# Refining a nanobody against a bacterial thioesterase superfamily protein

The target is a bacterial thioesterase superfamily protein: MFVKSATLGSLQSFGTNTIAGHIGIEFTEIGTDYISARMPVDKRTHQPFGILHGGASVVLAETLGSIASFLCIPENENKHAVGLEINANHLRPVKEGYVHGTVRPIHVGRTTHIWDIRITNEENKLVCISRLTVAIVNADR

The binder starts as this nanobody: QLQLVESGGGLVQAGGSMRLSCAASRNTDGYSVGWHRQAPGKQRELVAKIAKGFIYYADSVKGRFTISRDNTKNTVYLQMNSLKVEDTAVYYCAASAIFGRESYWGQGTQVTVSS

Folding the sequences together gives this model.
């Protein structure tokens, strides 16, 4: 399903001088149809009472889904991936350590991608479930 | 706003070399920057593009053209070697947001390869 060839290093370069890099998101695995990353739970991602900010989980989810869409665009096509909608349900607090996110496809169409993102704590318990809708638009015009 | 200014075009003999430059008004990190060309009577085609560590070349130019980026100068280069008459075209620099809807185009620079 991914048509672009990527390494963990090439994916990590997307985060340089962006919110993903500033809050410590690190890509950990690339499959043929999934990507995994981890995000620290510390002062960069805490909400005011010292647990993982739900919004930080959404940043992780959006990052994973947007990059997954980019990897699905053929190299010879001049198209943009545009985030349209993201939703999330926050299921479990996390105080420290890391959370681990994995993005998998629900639908990868010509003009619309829908991604399923699941975020777990270090005990592999669900922390957040998210769905991202990405529009694929022509950049040539 | 992102402004793109091409330079380096002109007349060259077949088999020769030429380097095109695309100077951007600000950092292009987060953009796919590339070269398109349009020959007389033909559709505009993507020639090469660079986005972070992802580089693309059209089959017609592989092994002859090299795209590179100098982030300290906000400039993308297209080195064109072993030029053919068929490479004659107006070459446009374009920057497209990798994520988002933004697209910017330069004015174009003429490349003419004579036999």
């Amino acid at each position: 399903m991914f048509v672009k060839s990527a390494t963990l290093g090439s994916l990590q370069s997307f985060g340089t001088n962006t919110i993903a890099g500033h809050i410590g998101i690190e890509f950990t695995e690339i499959g043929t149809d999934y990507i995994s990353a981890r995000m620290p739970v510390d002062k960069r991602t805490h909400q005011p009472f010292g647990i993982l900010h739900g919004g930080a989980s959404v940043v992780l989810a959006e990052t994973l889904g947007s990059i997954a869409s980019f990897l699905c665009i053929p190299e010879n096509e001049n198209k943009h991936a545009v985030g349209l909608e993201i939703n999330a349900n926050h299921l479990r607090p996390v105080k420290e350590g890391y959370v681990h996110g994995t993005v998998r496809p629900i639908h990868v169409g010509r003009t619309t991608h829908i991604w399923d993102i699941r975020i777990t704590n270090e005990e592999n318990k669900l922390v957040c479930i998210s769905r991202l809708t990405v529009a694929i638009v022509n950049a040539d015009r | 706003q992102l402004q793109l200014v091409e330079s380096g075009g002109g007349l060259v003999q077949a088999g020769g070399s030429m380097r095109l430059s695309c100077a951007a008004s600000r950092n292009t990190d987060g953009y796919s920057v590339g070269w398109h060309r349009q020959a007389p009577g033909k559709q505009r085609e993507l020639v090469a593009k660079i986005a972070k560590g992802f580089i693309y070349y059209a089959d017609s130019v592989k092994g002859r053209f090299t795209i590179s980026r100098d982030n300290t100068k906000n400039t993308v280069y297209l080195q064109m070697n072993s030029l053919k008459v068929e490479d004659t075209a107006v070459y446009y620099c374009a920057a497209s947001a990798i994520f988002g809807r933004e697209s910017y185009w330069g004015q174009g620079t003429q490349v003419t390869v004579s036999s």

Residues are numbered sequentially along each chain, not by an antibody scheme. One part of the target site is a hydrophobic helical patch around Phe14 and Phe70, initially covered by the binder's Lys52 and Phe54 in CDR2 and Ile98 and Phe99 in CDR3. The other is a target strand carrying His80 and Ala81, which hydrogen-bonds to the CDR3 backbone, with loop residues nearby.

Nothing here is measured in a laboratory: all structures and outcomes are computed. Each trial mutates the template, meaning the best design so far.

## 1. Gly100Tyr

The Gly100Tyr variant is predicted to bind more tightly than the template. This CDR3 position keeps its backbone hydrogen bond to target His80 but loses one to target Ala81. Binder Arg101 shifts from target Val82 to Val137, and binder Phe99 leaves target Ile67. These contacts do not explain the gain, though replacing glycine may stiffen the loop. The mutation is kept.

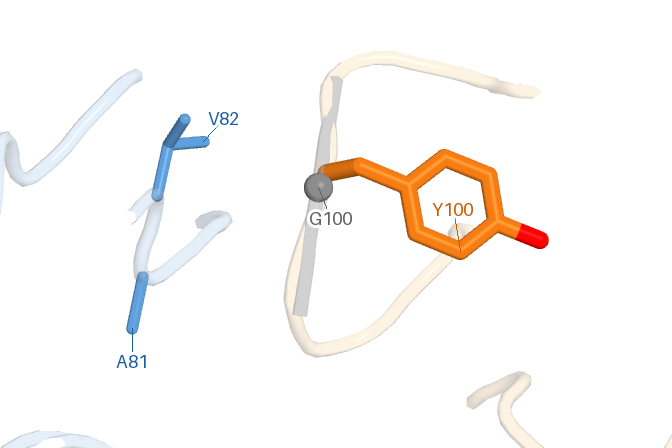
Gly100Tyr near target Ala81 and Val82, with the old side chain gray, the new one orange and target residues blue. Each close-up shows one of several predicted models, with close polar atoms joined by dashes; the text follows the consensus of the predictions, so the two can differ.

## 2. Gly53Glu/Ser103Thr

Incorporating Gly53Glu/Ser103Thr is expected to reduce affinity sharply. In the template, CDR2's Gly53 makes no consistent contact, while CDR3's Ser103 hydrogen-bonds to the backbone of target Ala139. The variant cannot be placed reliably on the target, and this trial alone cannot separate the two mutations. Both are dropped.

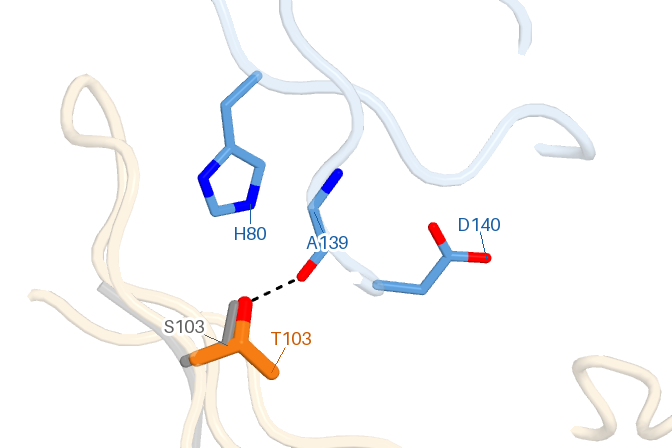
Ser103Thr with target His80, Ala139 and Asp140.

## 3. Ser32Ala/Ser103Thr

When Ser32Ala/Ser103Thr is introduced, predicted binding declines steeply. Again no dependable complex emerges. Ser32, in CDR1, has no stable target contact to lose, so suspicion falls on Thr103, which this trial shares with the previous one. The template stands.

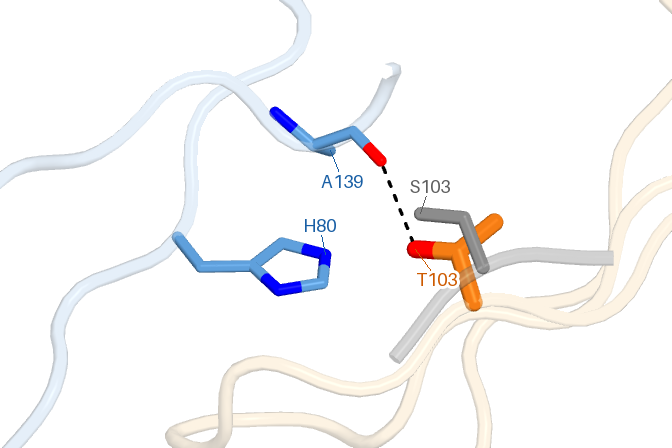
Ser103Thr beside target His80 and Ala139.

## 4. Lys52Asp/Phe54Ile

If Lys52Asp/Phe54Ile is made, binding is predicted to be far poorer. The template's Lys52 lies against target Phe14 and hydrogen-bonds to the backbone of target Ser13, while its Phe54 nestles among target Lys4, Ala6, Ser10, Phe14, Phe70 and Leu71. The variant has no trustworthy binding arrangement. A short, charged aspartate may suit this greasy patch badly, or isoleucine may fail to fill the ring's place. Neither is kept.

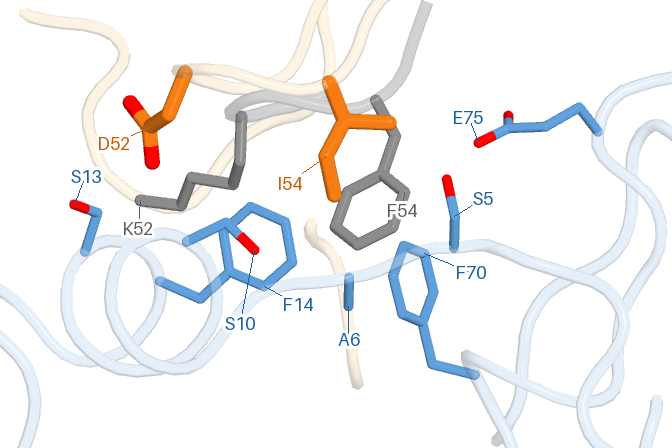
Lys52Asp/Phe54Ile among target residues including Ser10, Ser13, Phe14 and Phe70.

## 5. Gly53Glu

The Gly53Glu variant is expected to bind more tightly than the template. Glutamate rests against target Ser10, so the gain plausibly comes from reaching a helix that glycine leaves unengaged. It also points further to Thr103 as the problem in trial 2. Glu53 joins the template.

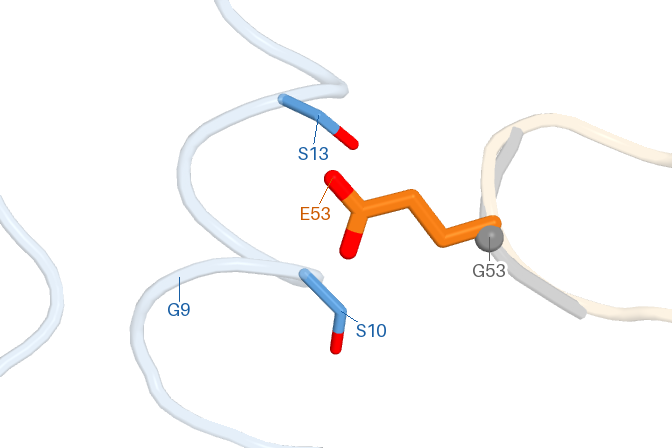
Gly53Glu with target Gly9, Ser10 and Ser13.

## 6. Lys52Trp/Tyr100Ser

Incorporating Lys52Trp/Tyr100Ser is predicted to boost affinity. Trp52 gives up lysine's hydrogen bond to target Ser13 but touches both target Phe14 and Phe70, an aromatic pair well suited to its broad ring. Ser100 keeps the backbone bond to target His80. Binder Glu53 now hydrogen-bonds to target Ser10, binder Phe54 trades that serine for target Ser5, and binder Phe99 leaves target Phe14.

The contacts change mostly around CDR2, but neither mutation is tested alone. Both are carried forward.

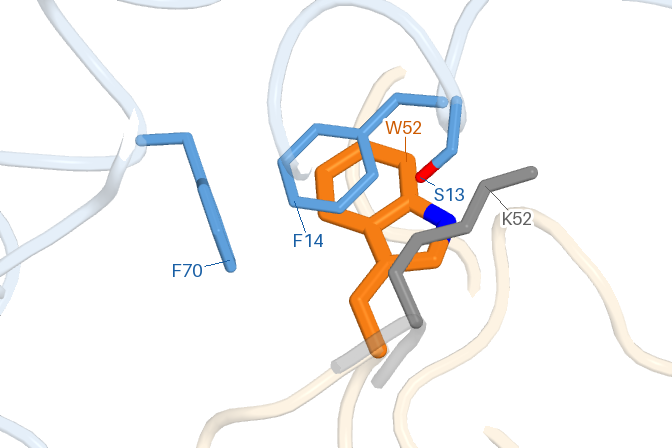
Lys52Trp with target Ser13, Phe14 and Phe70.

## 7. Glu102Ser

When Glu102Ser is introduced, modelled binding holds steady. Either residue at this CDR3 position only grazes target His80, which probably explains why removing the charge matters little. The template keeps Glu102.

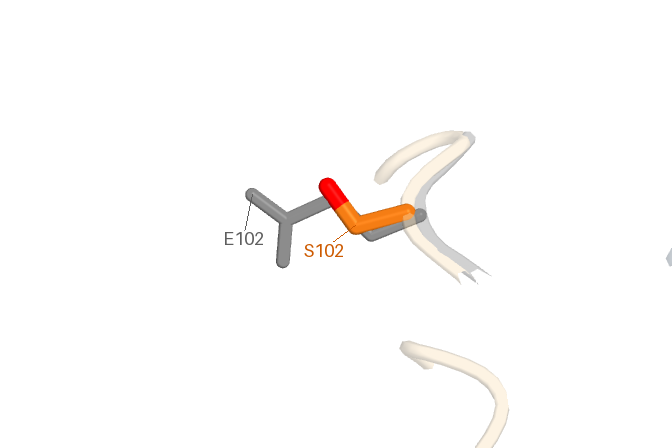
Glu102Ser, with no target residue close enough to draw.

## 8. Ala97Gln

If Ala97Gln is made, binding is expected to be much poorer. The backbone bond from position 97 to target His80 survives, but binder Ser96 and Ser103 lose their hydrogen bonds to target Asn78 and His80, respectively, and binder Phe54 loses target Phe14. Glutamine may be too bulky for CDR3 to sit as before, despite new packing by its neighbours against target His80 and Val137. Ala97 stays.

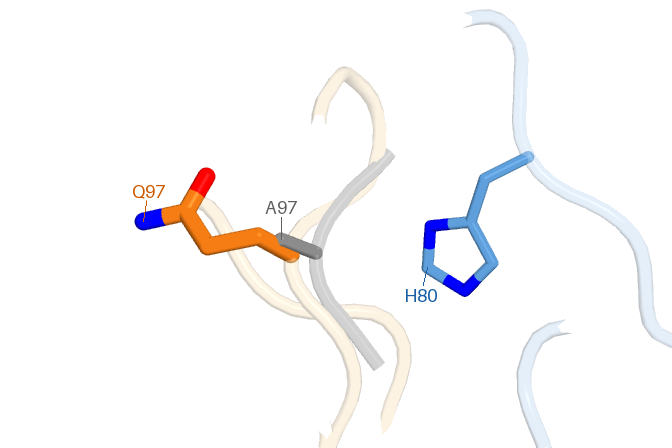
Ala97Gln beside target His80.

## 9. Ser100Thr

The Ser100Thr variant is predicted to bind about as well as the template. Threonine bonds to target His80 through its backbone, as glycine, tyrosine and serine all do, so the extra methyl group seems to add little. Ser100 is retained.

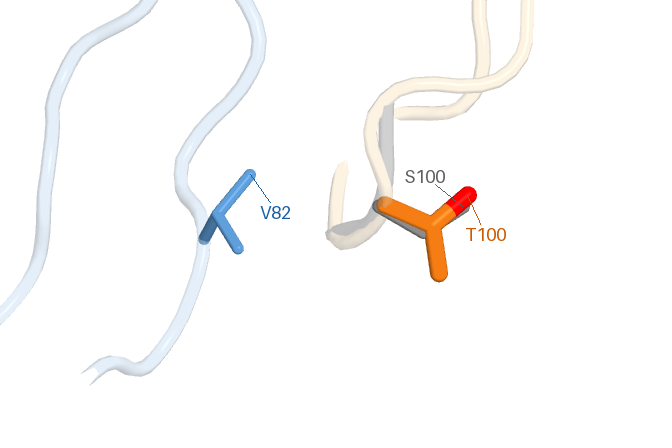
Ser100Thr near target Val82.

## 10. Ser96Leu

Incorporating Ser96Leu leaves computed affinity essentially unchanged. Leucine replaces a CDR3 hydrogen bond to target Asn78 with packing against target Asn78 and Ala139. Binder His36 picks up a bond to Asn78, while binder Ser103 loses its bond to Ala139 and binder Phe54 parts from target Phe14. These and other shifts appear to cancel, and the template is unchanged.

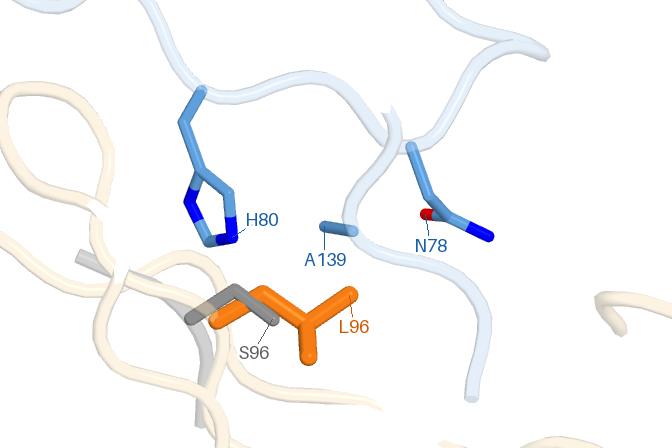
Ser96Leu with target Asn78, His80 and Ala139.

## 11. Glu53Asp/Ser103Lys

When Glu53Asp/Ser103Lys is introduced, predicted binding declines. The shorter Asp53 touches target Phe14 instead of bonding to target Ser10. Lys103 keeps the bond to target Ala139 and forms a salt bridge with target Asp140, but loses the bond to target His80. Binder Ser96 also releases target Asn78. The new charge pair apparently cannot offset these losses, though either mutation could be responsible. Both are discarded.

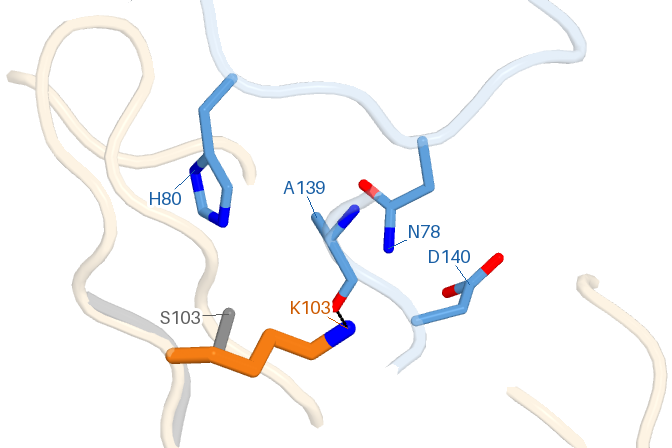
Ser103Lys with target Asn78, His80, Ala139 and Asp140.

## 12. Phe99Gly

If Phe99Gly is made, binding is predicted to be far poorer. The template's Phe99 sits against target Ser66, Phe70 and Ala81, bridging helix and strand. With glycine, no convincing complex is found, probably because a hydrophobic anchor is gone and the loop is looser. Phe99 stays.

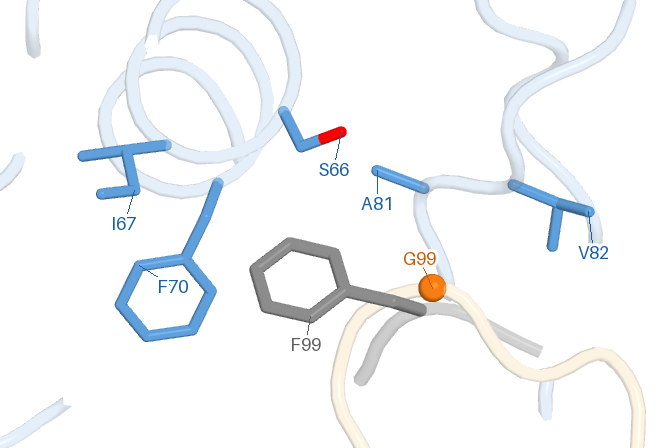
Phe99Gly with target Ser66, Ile67, Phe70, Ala81 and Val82.

## 13. Ser32His

The Ser32His variant is expected to bind less tightly than the template. Serine just brushes target Asn78. Histidine also reaches target Phe70 and Lys79, but only glancingly, and binder Phe54 loses target Phe14. The larger ring may disturb its neighbours without gaining a firm contact of its own, and it is not kept.

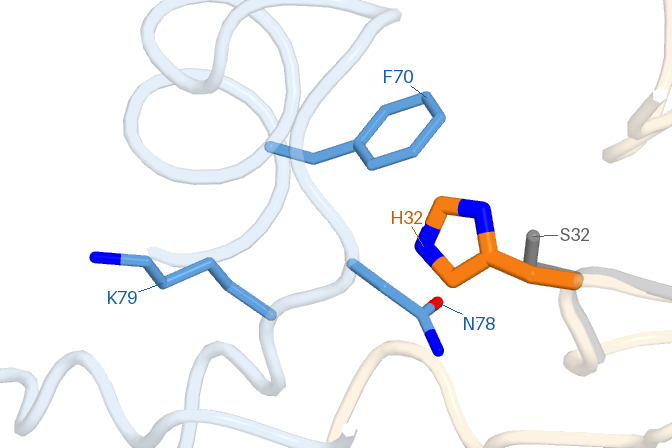
Ser32His with target Phe70, Asn78 and Lys79.

## 14. Trp52Ile

Incorporating Trp52Ile is predicted to reduce affinity. Isoleucine still meets target Phe14 but no longer reaches target Phe70, and binder Phe54 also slips off Phe14. Being hydrophobic seems insufficient here without the breadth to span both rings. Trp52 remains.

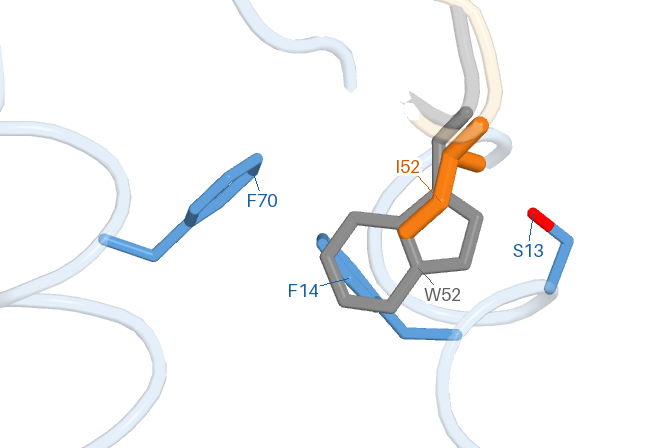
Trp52Ile with target Ser13, Phe14 and Phe70.

## 15. Phe99Leu

When Phe99Leu is introduced, modelled binding declines sharply. Leucine retains target Ser66 but loses target Phe70 and Ala81, and binder Ser96 no longer bonds to target Asn78. Together with the glycine result, this suggests that the position needs phenylalanine's reach and flat face. The template keeps it.

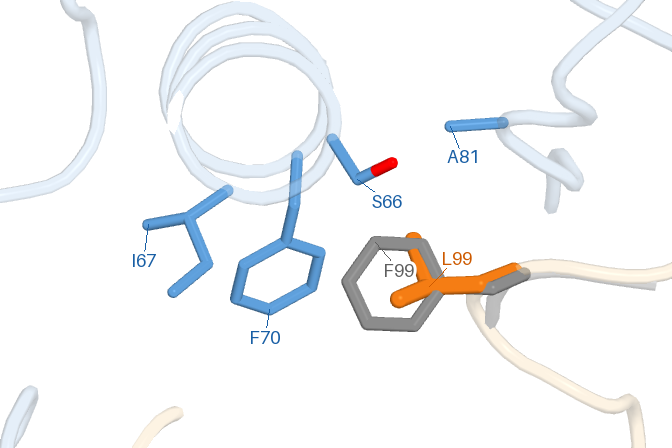
Phe99Leu with target Ser66, Ile67, Phe70 and Ala81.

## 16. Glu53Tyr

If Glu53Tyr is made, binding is expected to be poorer. Tyrosine preserves the hydrogen bond to target Ser10 and adds packing there. Binder Trp52 gains target Leu11, while target Phe14 exchanges binder Phe54 for Phe99. These contacts offer no clear reason for the decline. Glu53 is retained.

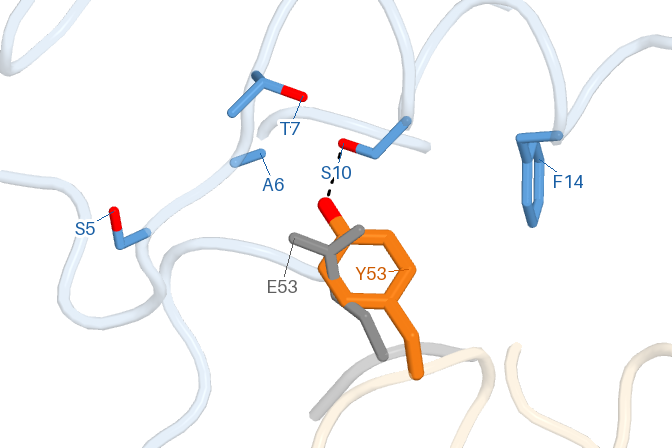
Glu53Tyr with target Ser5, Ala6, Thr7, Ser10 and Phe14.

## The final design and what the target favors

The best design carries Lys52Trp/Gly53Glu/Gly100Ser: QLQLVESGGGLVQAGGSMRLSCAASRNTDGYSVGWHRQAPGKQRELVAKIAWEFIYYADSVKGRFTISRDNTKNTVYLQMNSLKVEDTAVYYCAASAIFSRESYWGQGTQVTVSS

Its interface is modelled with confidence, and it is predicted to bind far better than the starting nanobody.

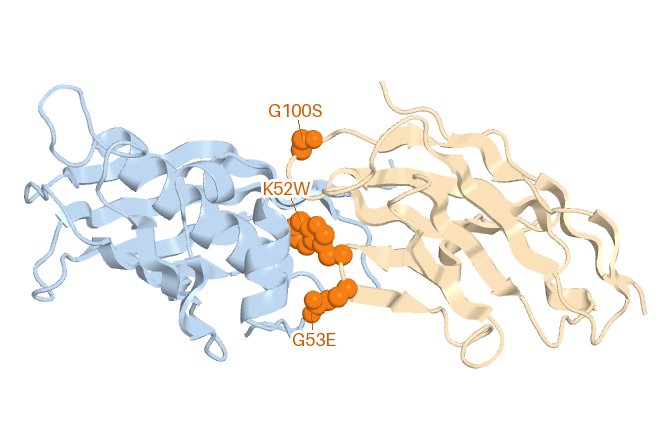
The final complex, with the target pale blue, the binder pale orange and side chains that differ from the start as orange spheres.

The predictions favor aromatic coverage of target Phe14 and Phe70. On the binder, that means tryptophan at 52, phenylalanine at 99 and probably phenylalanine at 54, which is only changed as part of a pair. Beside them, glutamate at 53 reaches target Ser10 and outperforms glycine and tyrosine. Binder Lys49, Tyr56 and Ile98 also make contacts but remain untested.

Along the target strand, the predictions favor a CDR3 that keeps its hydrogen bonds to target His80, with a small alanine at binder position 97 and serine at 103. There is more freedom at 100 (serine or threonine), 96 (serine or leucine) and 102 (glutamate or serine).

They argue against shrinking the binder's aromatic anchors, adding bulk at 32 or 97 and, by inference from paired mutations, placing threonine at 103.